Mutating a minibinder against TsaB

The site on TsaB, a subunit of the tRNA threonylcarbamoyltransferase complex, poses a mixed chemical problem: small and nonpolar side chains lie among hydroxyls and charges, so a binder must cover greasy surface without stranding polar groups. All structures and outcomes here come from computation, and none has been measured.

Target sequence: MATILQIETATQVCSVALSIDGKTICVKEEIGQNLHASNLTLFIEDVIHAAKLTYQDLDAIAISKGPGSYTGLRIGVSTAKGLCYALDKPLIAIETLKMMAAGFIAENQFSGLICPMIDARRMEVYTAVFDTELNALEPTSAKIINETSFGNLLATNQITFFGDGAAKCVETLQQSNASFSEANFNSAKYMSLLANQAFQQSDFEDIAYFEPFYLKDFVVTQPKKKV

Starting binder sequence: SKRREELKILLEEMKDIIDDDMPEEMKKLYKKLIKILDTGDIEEAKKVYKELKKIQKNSKNFTPFNKFVLLLLIKIVERFIEDN

Co-folded model of the target and the binder:
Amino acid sequence: MATILQIETATQVCSVALSIDGKTICVKEEIGQNLHASNLTLFIEDVIHAAKLTYQDLDAIAISKGPGSYTGLRIGVSTAKGLCYALDKPLIAIETLKMMAAGFIAENQFSGLICPMIDARRMEVYTAVFDTELNALEPTSAKIINETSFGNLLATNQITFFGDGAAKCVETLQQSNASFSEANFNSAKYMSLLANQAFQQSDFEDIAYFEPFYLKDFVVTQPKKKV
Amino acid sequence: SKRREELKILLEEMKDIIDDDMPEEMKKLYKKLIKILDTGDIEEAKKVYKELKKIQKNSKNFTPFNKFVLLLLIKIVERFIEDN
């Protein structure tokens, strides 16, 4: 029996879930709040108390590792690492896009490809392409979306795009095989199965040296030649 | 040492999550612990440990955040003392 505390702060939410053997038993989450560690730790205590458990009953802590909000990732990852160290419990890391894809699969019957998208500002998204078994056909990357994006896959597959990066792509990705969902899967509850799998495989992170999955470097403008 | 460097990394990450509402006595001890991990001063570490345990006895009404930080600081100083 594995009791896992799950934290998602990469997609501008404060979302905390508690699961037992891969089954979500409690969730506390809010969207659009200013995220601080004090809010996050309050949500953590609330789910543990709602489940009538103690912090020592936890077997692991799972974190949504990104890519996503720089500030949200720093708060969530630092809190998760601190809790793991303070409680002497292992840290599990789940790719944020894979969590979102798991959420889509949990809530929908669909036979095509699944493309979660996180807004990476400007004309970019963080994105990956999964089948319905969560195999990655295209791994997580930062991608500038234009009319030829996903063209090979869209030629022979139905693809559903979703996430906060998807809306800006609607006018660009107008192929008949492209569909868009407004549903939100930014929730720690969608890590329950993935976190339990990682726990059973002892797939744990180094608590001290683990860092968020940062994909994008700053764009550096070239200095102009001085005359 | 390797473990002392790991403790420094964990303590430095707390900068990302500390807020102004943390009790002043805990902020003072956090800053002392940063210095102790740089200097290796075991006797100061033992004093910080005693002060943290005293705070812990009176922490019933602490917020979840303050309880979390207190527990983490206690664990860090315990591990440092154990290694020295």
């Amino acid at each position: 029996m594995a009791t896992i505390l799950q934290i998602e702060t990469a997609t501008q939410v404060c979302s905390v879930a508690l699961s037992i053997d891969g089954k979500t038993i409690c969730v506390k989450e809010e969207i659009g709040q200013n995220l601080h560690a004090s809010n996050l730790t309050l949500f953590i205590e609330d789910v543990i108390h709602a489940a009538k458990l103690t912090y020592q009953d936890l077997d692991a802590i799972a974190i949504s590792k990104g890519p996503g909000s720089y500030t949200g990732l720093r708060i969530g990852v630092s809190t998760a690492k601190g809790l793991c160290y303070a409680l002497d419990k292992p840290l599990i890391a789940i790719e944020t896009l894979k969590m979102m894809a798991a959420g889509f699969i949990a809530e929908n019957q669909f036979s095509g490809l699944i493309c979660p998208m996180i807004d990476a500002r400007r004309m970019e998204v963080y994105t990956a392409v999964f089948d319905t078994e969560l195999n990655a056909l295209e791994p997580t990357s930062a991608k500038i979306i234009n009319e030829t994006s996903f063209g090979n896959l869209l030629a022979t597959n139905q693809i559903t795009f979703f996430g906060d990066g998807a809306a800006k792509c609607v006018e660009t990705l107008q192929q008949s095989n492209a569909s868009f969902s407004e549903a939100n899967f930014n929730s720690a509850k969608y890590m329950s199965l993935l976190a339990n799998q990682a726990f059973q495989q002892s797939d744990f992170e180094d608590i001290a040296y683990f860092e968020p999955f940062y994909l994008k470097d700053f764009v550096v403008t070239q200095p102009k030649k001085k005359v | 040492s390797k473990r002392r460097e790991e403790l420094k990394i964990l303590l430095e990450e707390m900068k990302d999550i500390i807020d102004d509402d943390m009790p002043e006595e805990m902020k003072k001890l956090y800053k002392k612990l940063i210095k102790i991990l740089d200097t290796g001063d075991i006797e100061e570490a033992k004093k910080v440990y005693k002060e943290l345990k005293k705070i812990q006895k009176n922490s019933k009404n602490f917020t979840p955040f303050n309880k979390f930080v207190l527990l983490l600081l206690i664990k860090i100083v315990e591990r440092f003392i154990e290694d020295n």

The 84-residue binder meets the target with helix 1, which includes positions 5 to 17, and helix 4, which includes positions 64 to 79. Mutations are always in the binder, and each mutant is built on and compared with the working design, initially the starting sequence.

Leu7Tyr with Phe65Asn leaves computed binding about level. Tyrosine rests against target Tyr85 as leucine does. Asparagine gives up the phenyl ring's contact with target Ala37 but stays against Ser38 and Thr41, hydrogen bonding to the latter. This hydroxyl-rich patch seems to tolerate a small amide. The working design is unchanged.

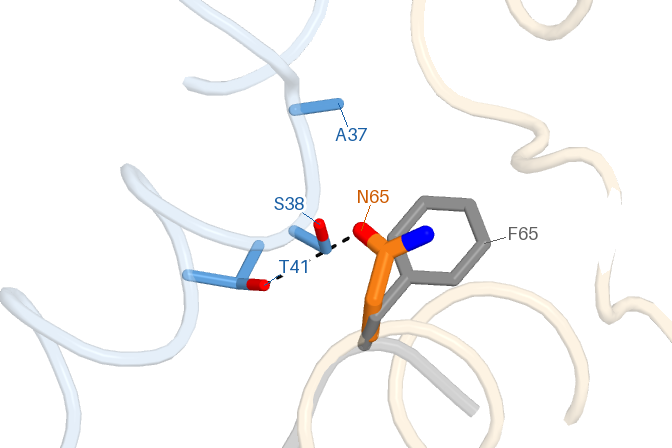
Phe65Asn beside target Ala37, Ser38 and Thr41, with the old side chain gray, the new one orange and target residues blue. In every panel, a dashed line is a polar contact in that particular model; a bond that most other predictions lack is treated as absent in the text.

Glu6Phe, Ile9Val and Arg79Leu together are predicted to bind far worse. In the working design, Glu6 lies against target Ala208 and Tyr209, Ile9 against Tyr209, and Arg79 against Tyr85. The mutant cannot be placed reliably on the target, so there are no new contacts to explain the loss.

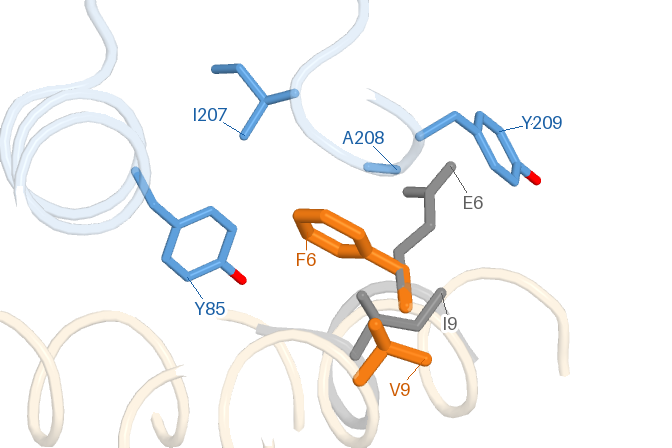
Glu6Phe and Ile9Val with target Tyr85, Ile207, Ala208 and Tyr209.

For Glu5Leu, Phe65Glu and Phe68Asp, the predicted effect is strongly negative. Position 5 only grazes target Tyr209 either way. Glu65 leaves the target's Ala37, Ser38 and Thr41, while Asp68 hydrogen bonds to target Leu40 and Thr41, abandoning the Thr79, Gly82 and Leu83 surface that phenylalanine covers. The binder shifts, plausibly because carboxylates are costly to bury where the rings sat.

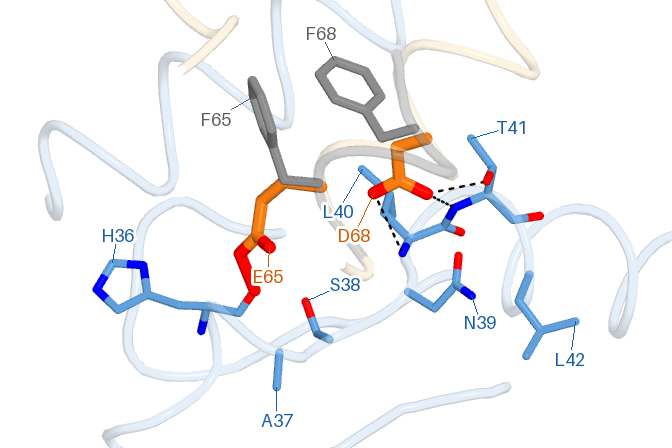
Phe68Asp and Phe65Glu near target His36 to Leu42, with the old binder laid onto the new pose.

Pro64Val with Arg79Thr is inferior by the score. Valine keeps proline's contacts with target Thr41, Leu42 and Glu45, and threonine hydrogen bonds to target Tyr85 where arginine lay against it. The binder's Phe65 loses its backbone hydrogen bond to Thr41, which may contribute.

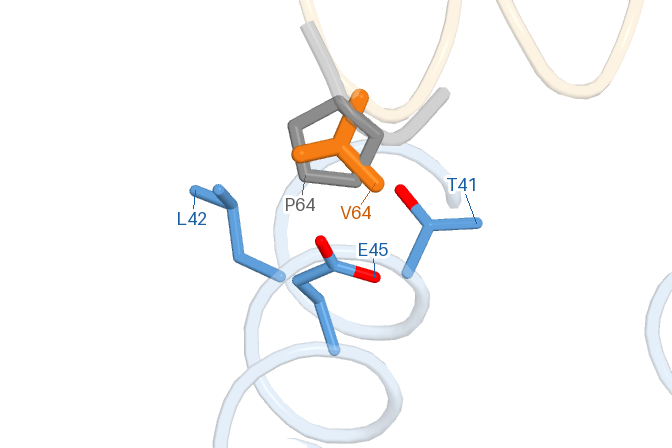
Pro64Val beside target Thr41, Leu42 and Glu45.

Computed binding goes down sharply with Glu5Met and Pro64Tyr. Position 5 remains peripheral. Tyr64 touches target Leu42 and Glu45 but not Thr41, and further along helix 4, Phe65 loses its backbone hydrogen bond, Phe68 leaves target Thr79, and Leu72 leaves target Ala86. A bulky ring may keep this helix from settling.

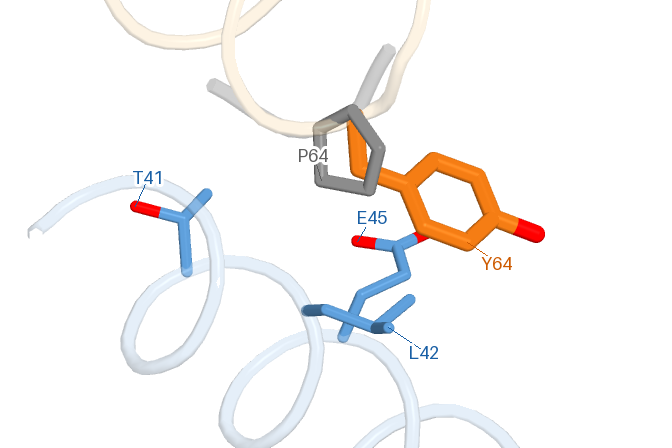
Pro64Tyr beside target Thr41, Leu42 and Glu45.

The mutant carrying Ile17Tyr, Leu72Met and Lys75Leu is predicted to bind much worse. Position 17 moves from target Ala37 to Ile75 and Ser78, with a hydrogen bond to the Arg74 backbone. Met72 touches target Gly82 and Leu83 in place of Gly82, Tyr85 and Ala86, and Leu75 keeps Ala86 but loses Tyr85. The binder shifts, perhaps to make room for the larger ring.

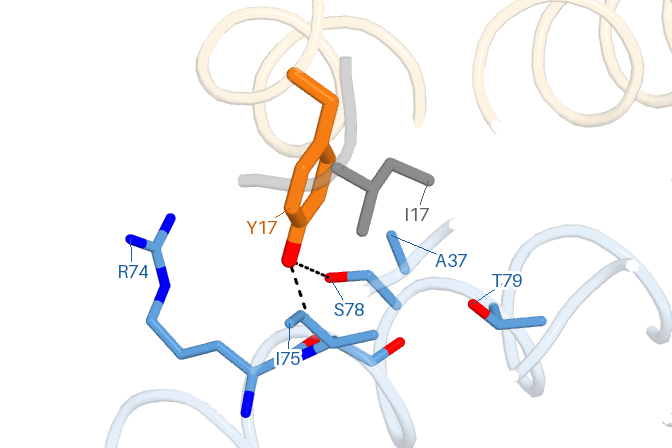
Ile17Tyr with target Ala37, Arg74, Ile75, Ser78 and Thr79.

Ile9Val with Asp16Phe makes little predicted difference and is not kept. Valine still reaches target Tyr209. Phe16 lies against target Arg74 in place of aspartate's salt bridge, and the binder's Glu13 takes up that pairing, which may compensate.

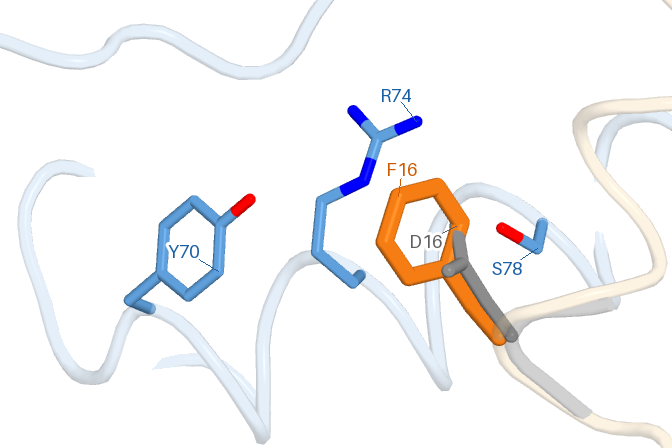
Asp16Phe with target Tyr70, Arg74 and Ser78.

Leu71Phe with Leu72Arg is far inferior by the score. Phe71 adds target Leu87 to the existing Ala86 contact. Arg72 stays over target Gly82 and hydrogen bonds to the Ser78 backbone, but gives up Tyr85 and Ala86. Glycine leaves a shallow surface for close packing, probably a poor home for a long, charged side chain.

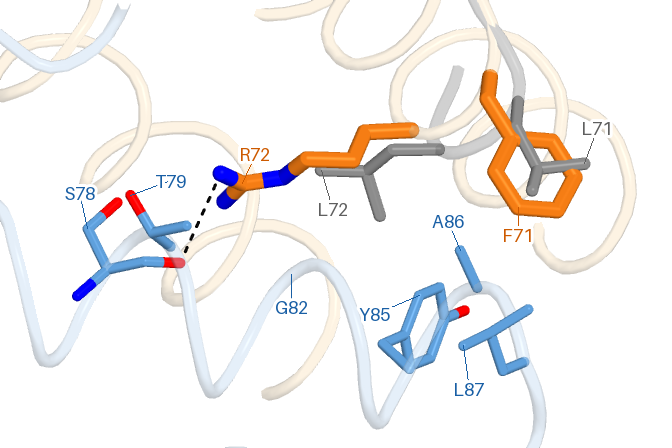
Leu72Arg and Leu71Phe along the target stretch from Ser78 to Leu87.

With Asp16Gln and Leu72Met, computed binding drops steeply. Neutral glutamine forfeits the salt bridge to target Arg74 and scarcely reaches it. Methionine retains target Gly82 but loses Tyr85 and Ala86. Both mutants containing Met72 fare badly, suggesting that hydrophobicity alone is insufficient there, although neither isolates it.

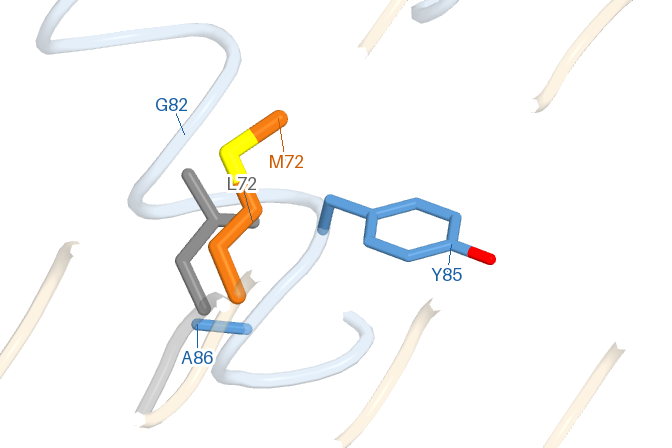
Leu72Met beside target Gly82, Tyr85 and Ala86.

Glu6Leu with Asp19Glu has a large negative predicted effect. Leucine removes a like-charge pairing with target Asp206 but loses Tyr209, and the binder's Leu10 slips off target Ala208. In the loop after helix 1, Asp19 brushes target Ser38, whereas Glu19 finds no stable partner. The lost packing may outweigh any relief from repulsion.

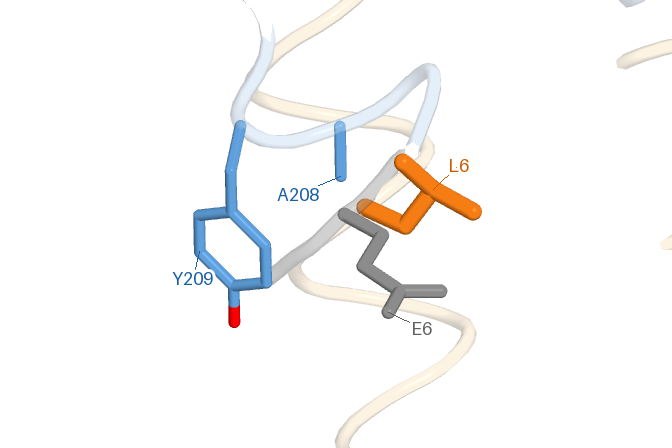
Glu6Leu beside target Ala208 and Tyr209.

Asp19Glu with Phe65Asn is predicted to bind better and becomes the working design. Here the longer Glu19 reaches the target, hydrogen bonding to the backbone of Ala37 and Ser38 and to the Ser38 side chain. Asn65 keeps phenylalanine's contacts and adds a hydrogen bond to target Thr41. Each mutation has appeared with another partner without a gain, so the benefit may depend on pairing these polar groups at the same patch.

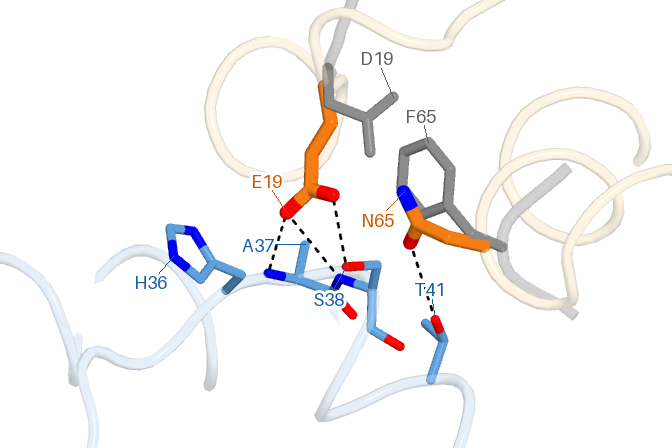
Phe65Asn and Asp19Glu with target His36, Ala37, Ser38 and Thr41.

Computed binding goes down with Glu6Trp and Ile9Leu. Tryptophan contacts target Tyr85, Ile207 and Ala208 and hydrogen bonds to the Ala208 backbone. However, neither new residue holds target Tyr209, and the binder's Asp16 loses contacts with target Arg74 and Ser78. The ring's gains seem not to repay these losses along helix 1.

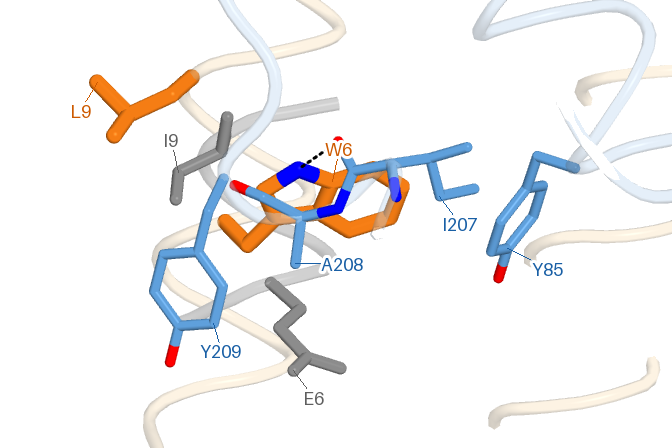
Glu6Trp and Ile9Leu with target Tyr85, Ile207, Ala208 and Tyr209.

For Leu10Gln, Glu13Leu and Glu19Asp, the predicted effect is negative. Gln10 keeps target Tyr85 but leaves Lys81. Leu13 touches that lysine but cannot form glutamate's salt bridge, and the backbone hydrogen bond with target Ser78 disappears. Asp19 retains only the hydrogen bond to the target's Ser38 side chain. Leaving Lys81 without its acidic partner is one likely cost.

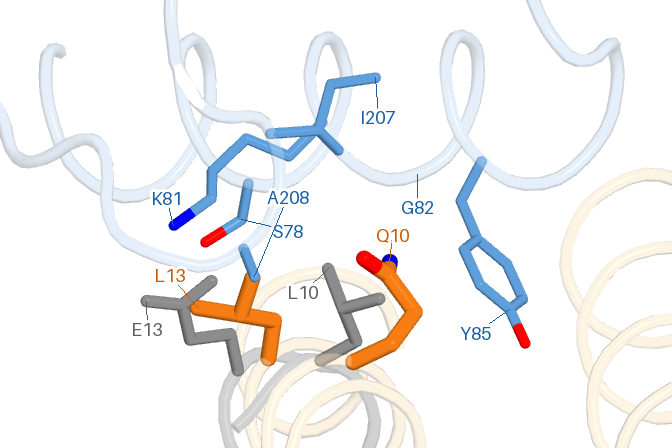
Leu10Gln and Glu13Leu with target Ser78, Lys81, Tyr85 and Ala208.

Leu7Lys, Glu13Asp and Pro64Thr together are superior by the score, and all pass into the working design. Lys7 largely gives up leucine's contact with target Tyr85. Asp13 forms salt bridges to both target Arg74 and Lys81, where glutamate paired with Lys81 alone. Thr64 keeps proline's contacts, regains target Thr41 and hydrogen bonds to Glu45, which the similarly sized valine cannot do with its side chain. Either polar gain could underlie the result.

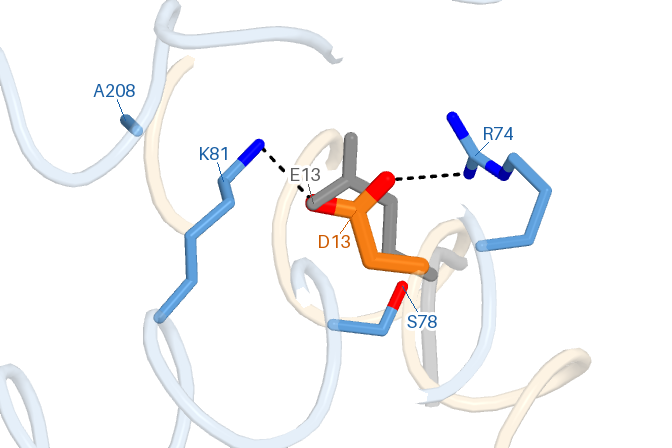
Glu13Asp with target Arg74, Ser78, Lys81 and Ala208.

Glu19Gly with Leu72Val is predicted to bind about equally well and is not adopted. Valine covers target Gly82, which is all that leucine contacts in this working design. Glycine loses the hydrogen bonds to target Ala37 and Ser38. The contacts do not explain the lack of a penalty, but Glu19 appears dispensable in this setting.

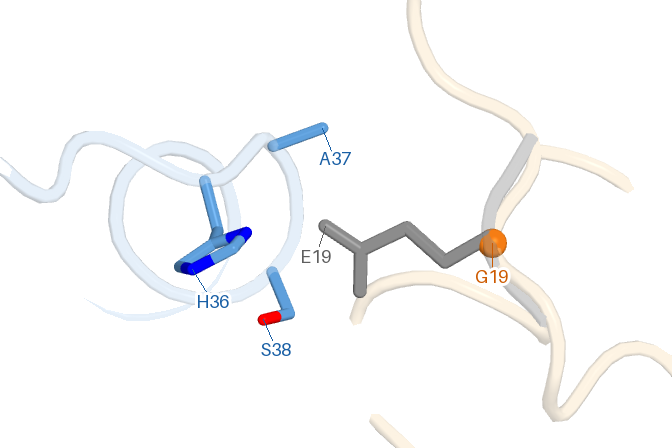
Glu19Gly beside target His36, Ala37 and Ser38.

The best design overall carries Leu7Lys, Glu13Asp, Asp19Glu, Pro64Thr and Phe65Asn. It is predicted to bind far better than the start, with a confidently modelled interface.

Final binder sequence: SKRREEKKILLEDMKDIIEDDMPEEMKKLYKKLIKILDTGDIEEAKKVYKELKKIQKNSKNFTTNNKFVLLLLIKIVERFIEDN

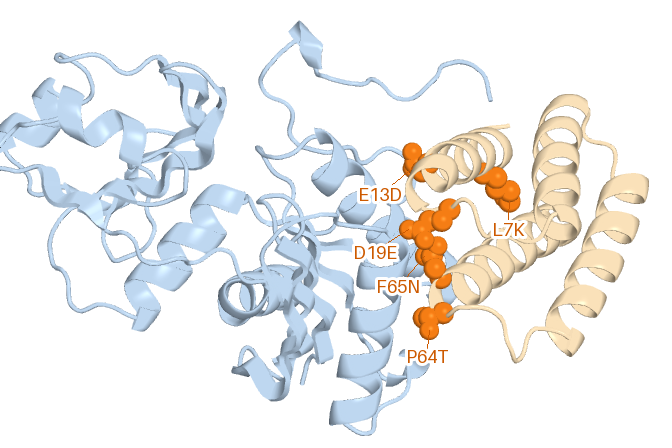
The final complex, with the target pale blue, the binder pale orange and side chains that differ from the start as orange spheres.

The predictions favor a nonpolar center flanked by well-matched polar groups, though every mutant combines changes and single-position preferences remain inferences. At the center, they favor binder Phe68 over target Thr79, Gly82 and Leu83, and a compact leucine or valine at 72 over Gly82. Binder Leu10, Lys75, Ile76 and Arg79 surround target Tyr85, while Ile17 rests on target Ala37, Ser78 and Thr79.

On helix 1, the target's Arg74 and Lys81 suit acidic partners, supplied by Asp13 and Asp16, and its Tyr209 stays covered by binder Glu6 and Ile9. On helix 4, small hydrogen bonding residues suit positions 64 and 65, with threonine facing target Glu45 and asparagine facing Thr41. Binder Glu19 can add hydrogen bonds nearby but seems optional. The predictions disfavor mutants with acids at 65 and 68, long side chains at 72, tyrosine at 17 or 64, or a hydrophobic replacement for Glu6.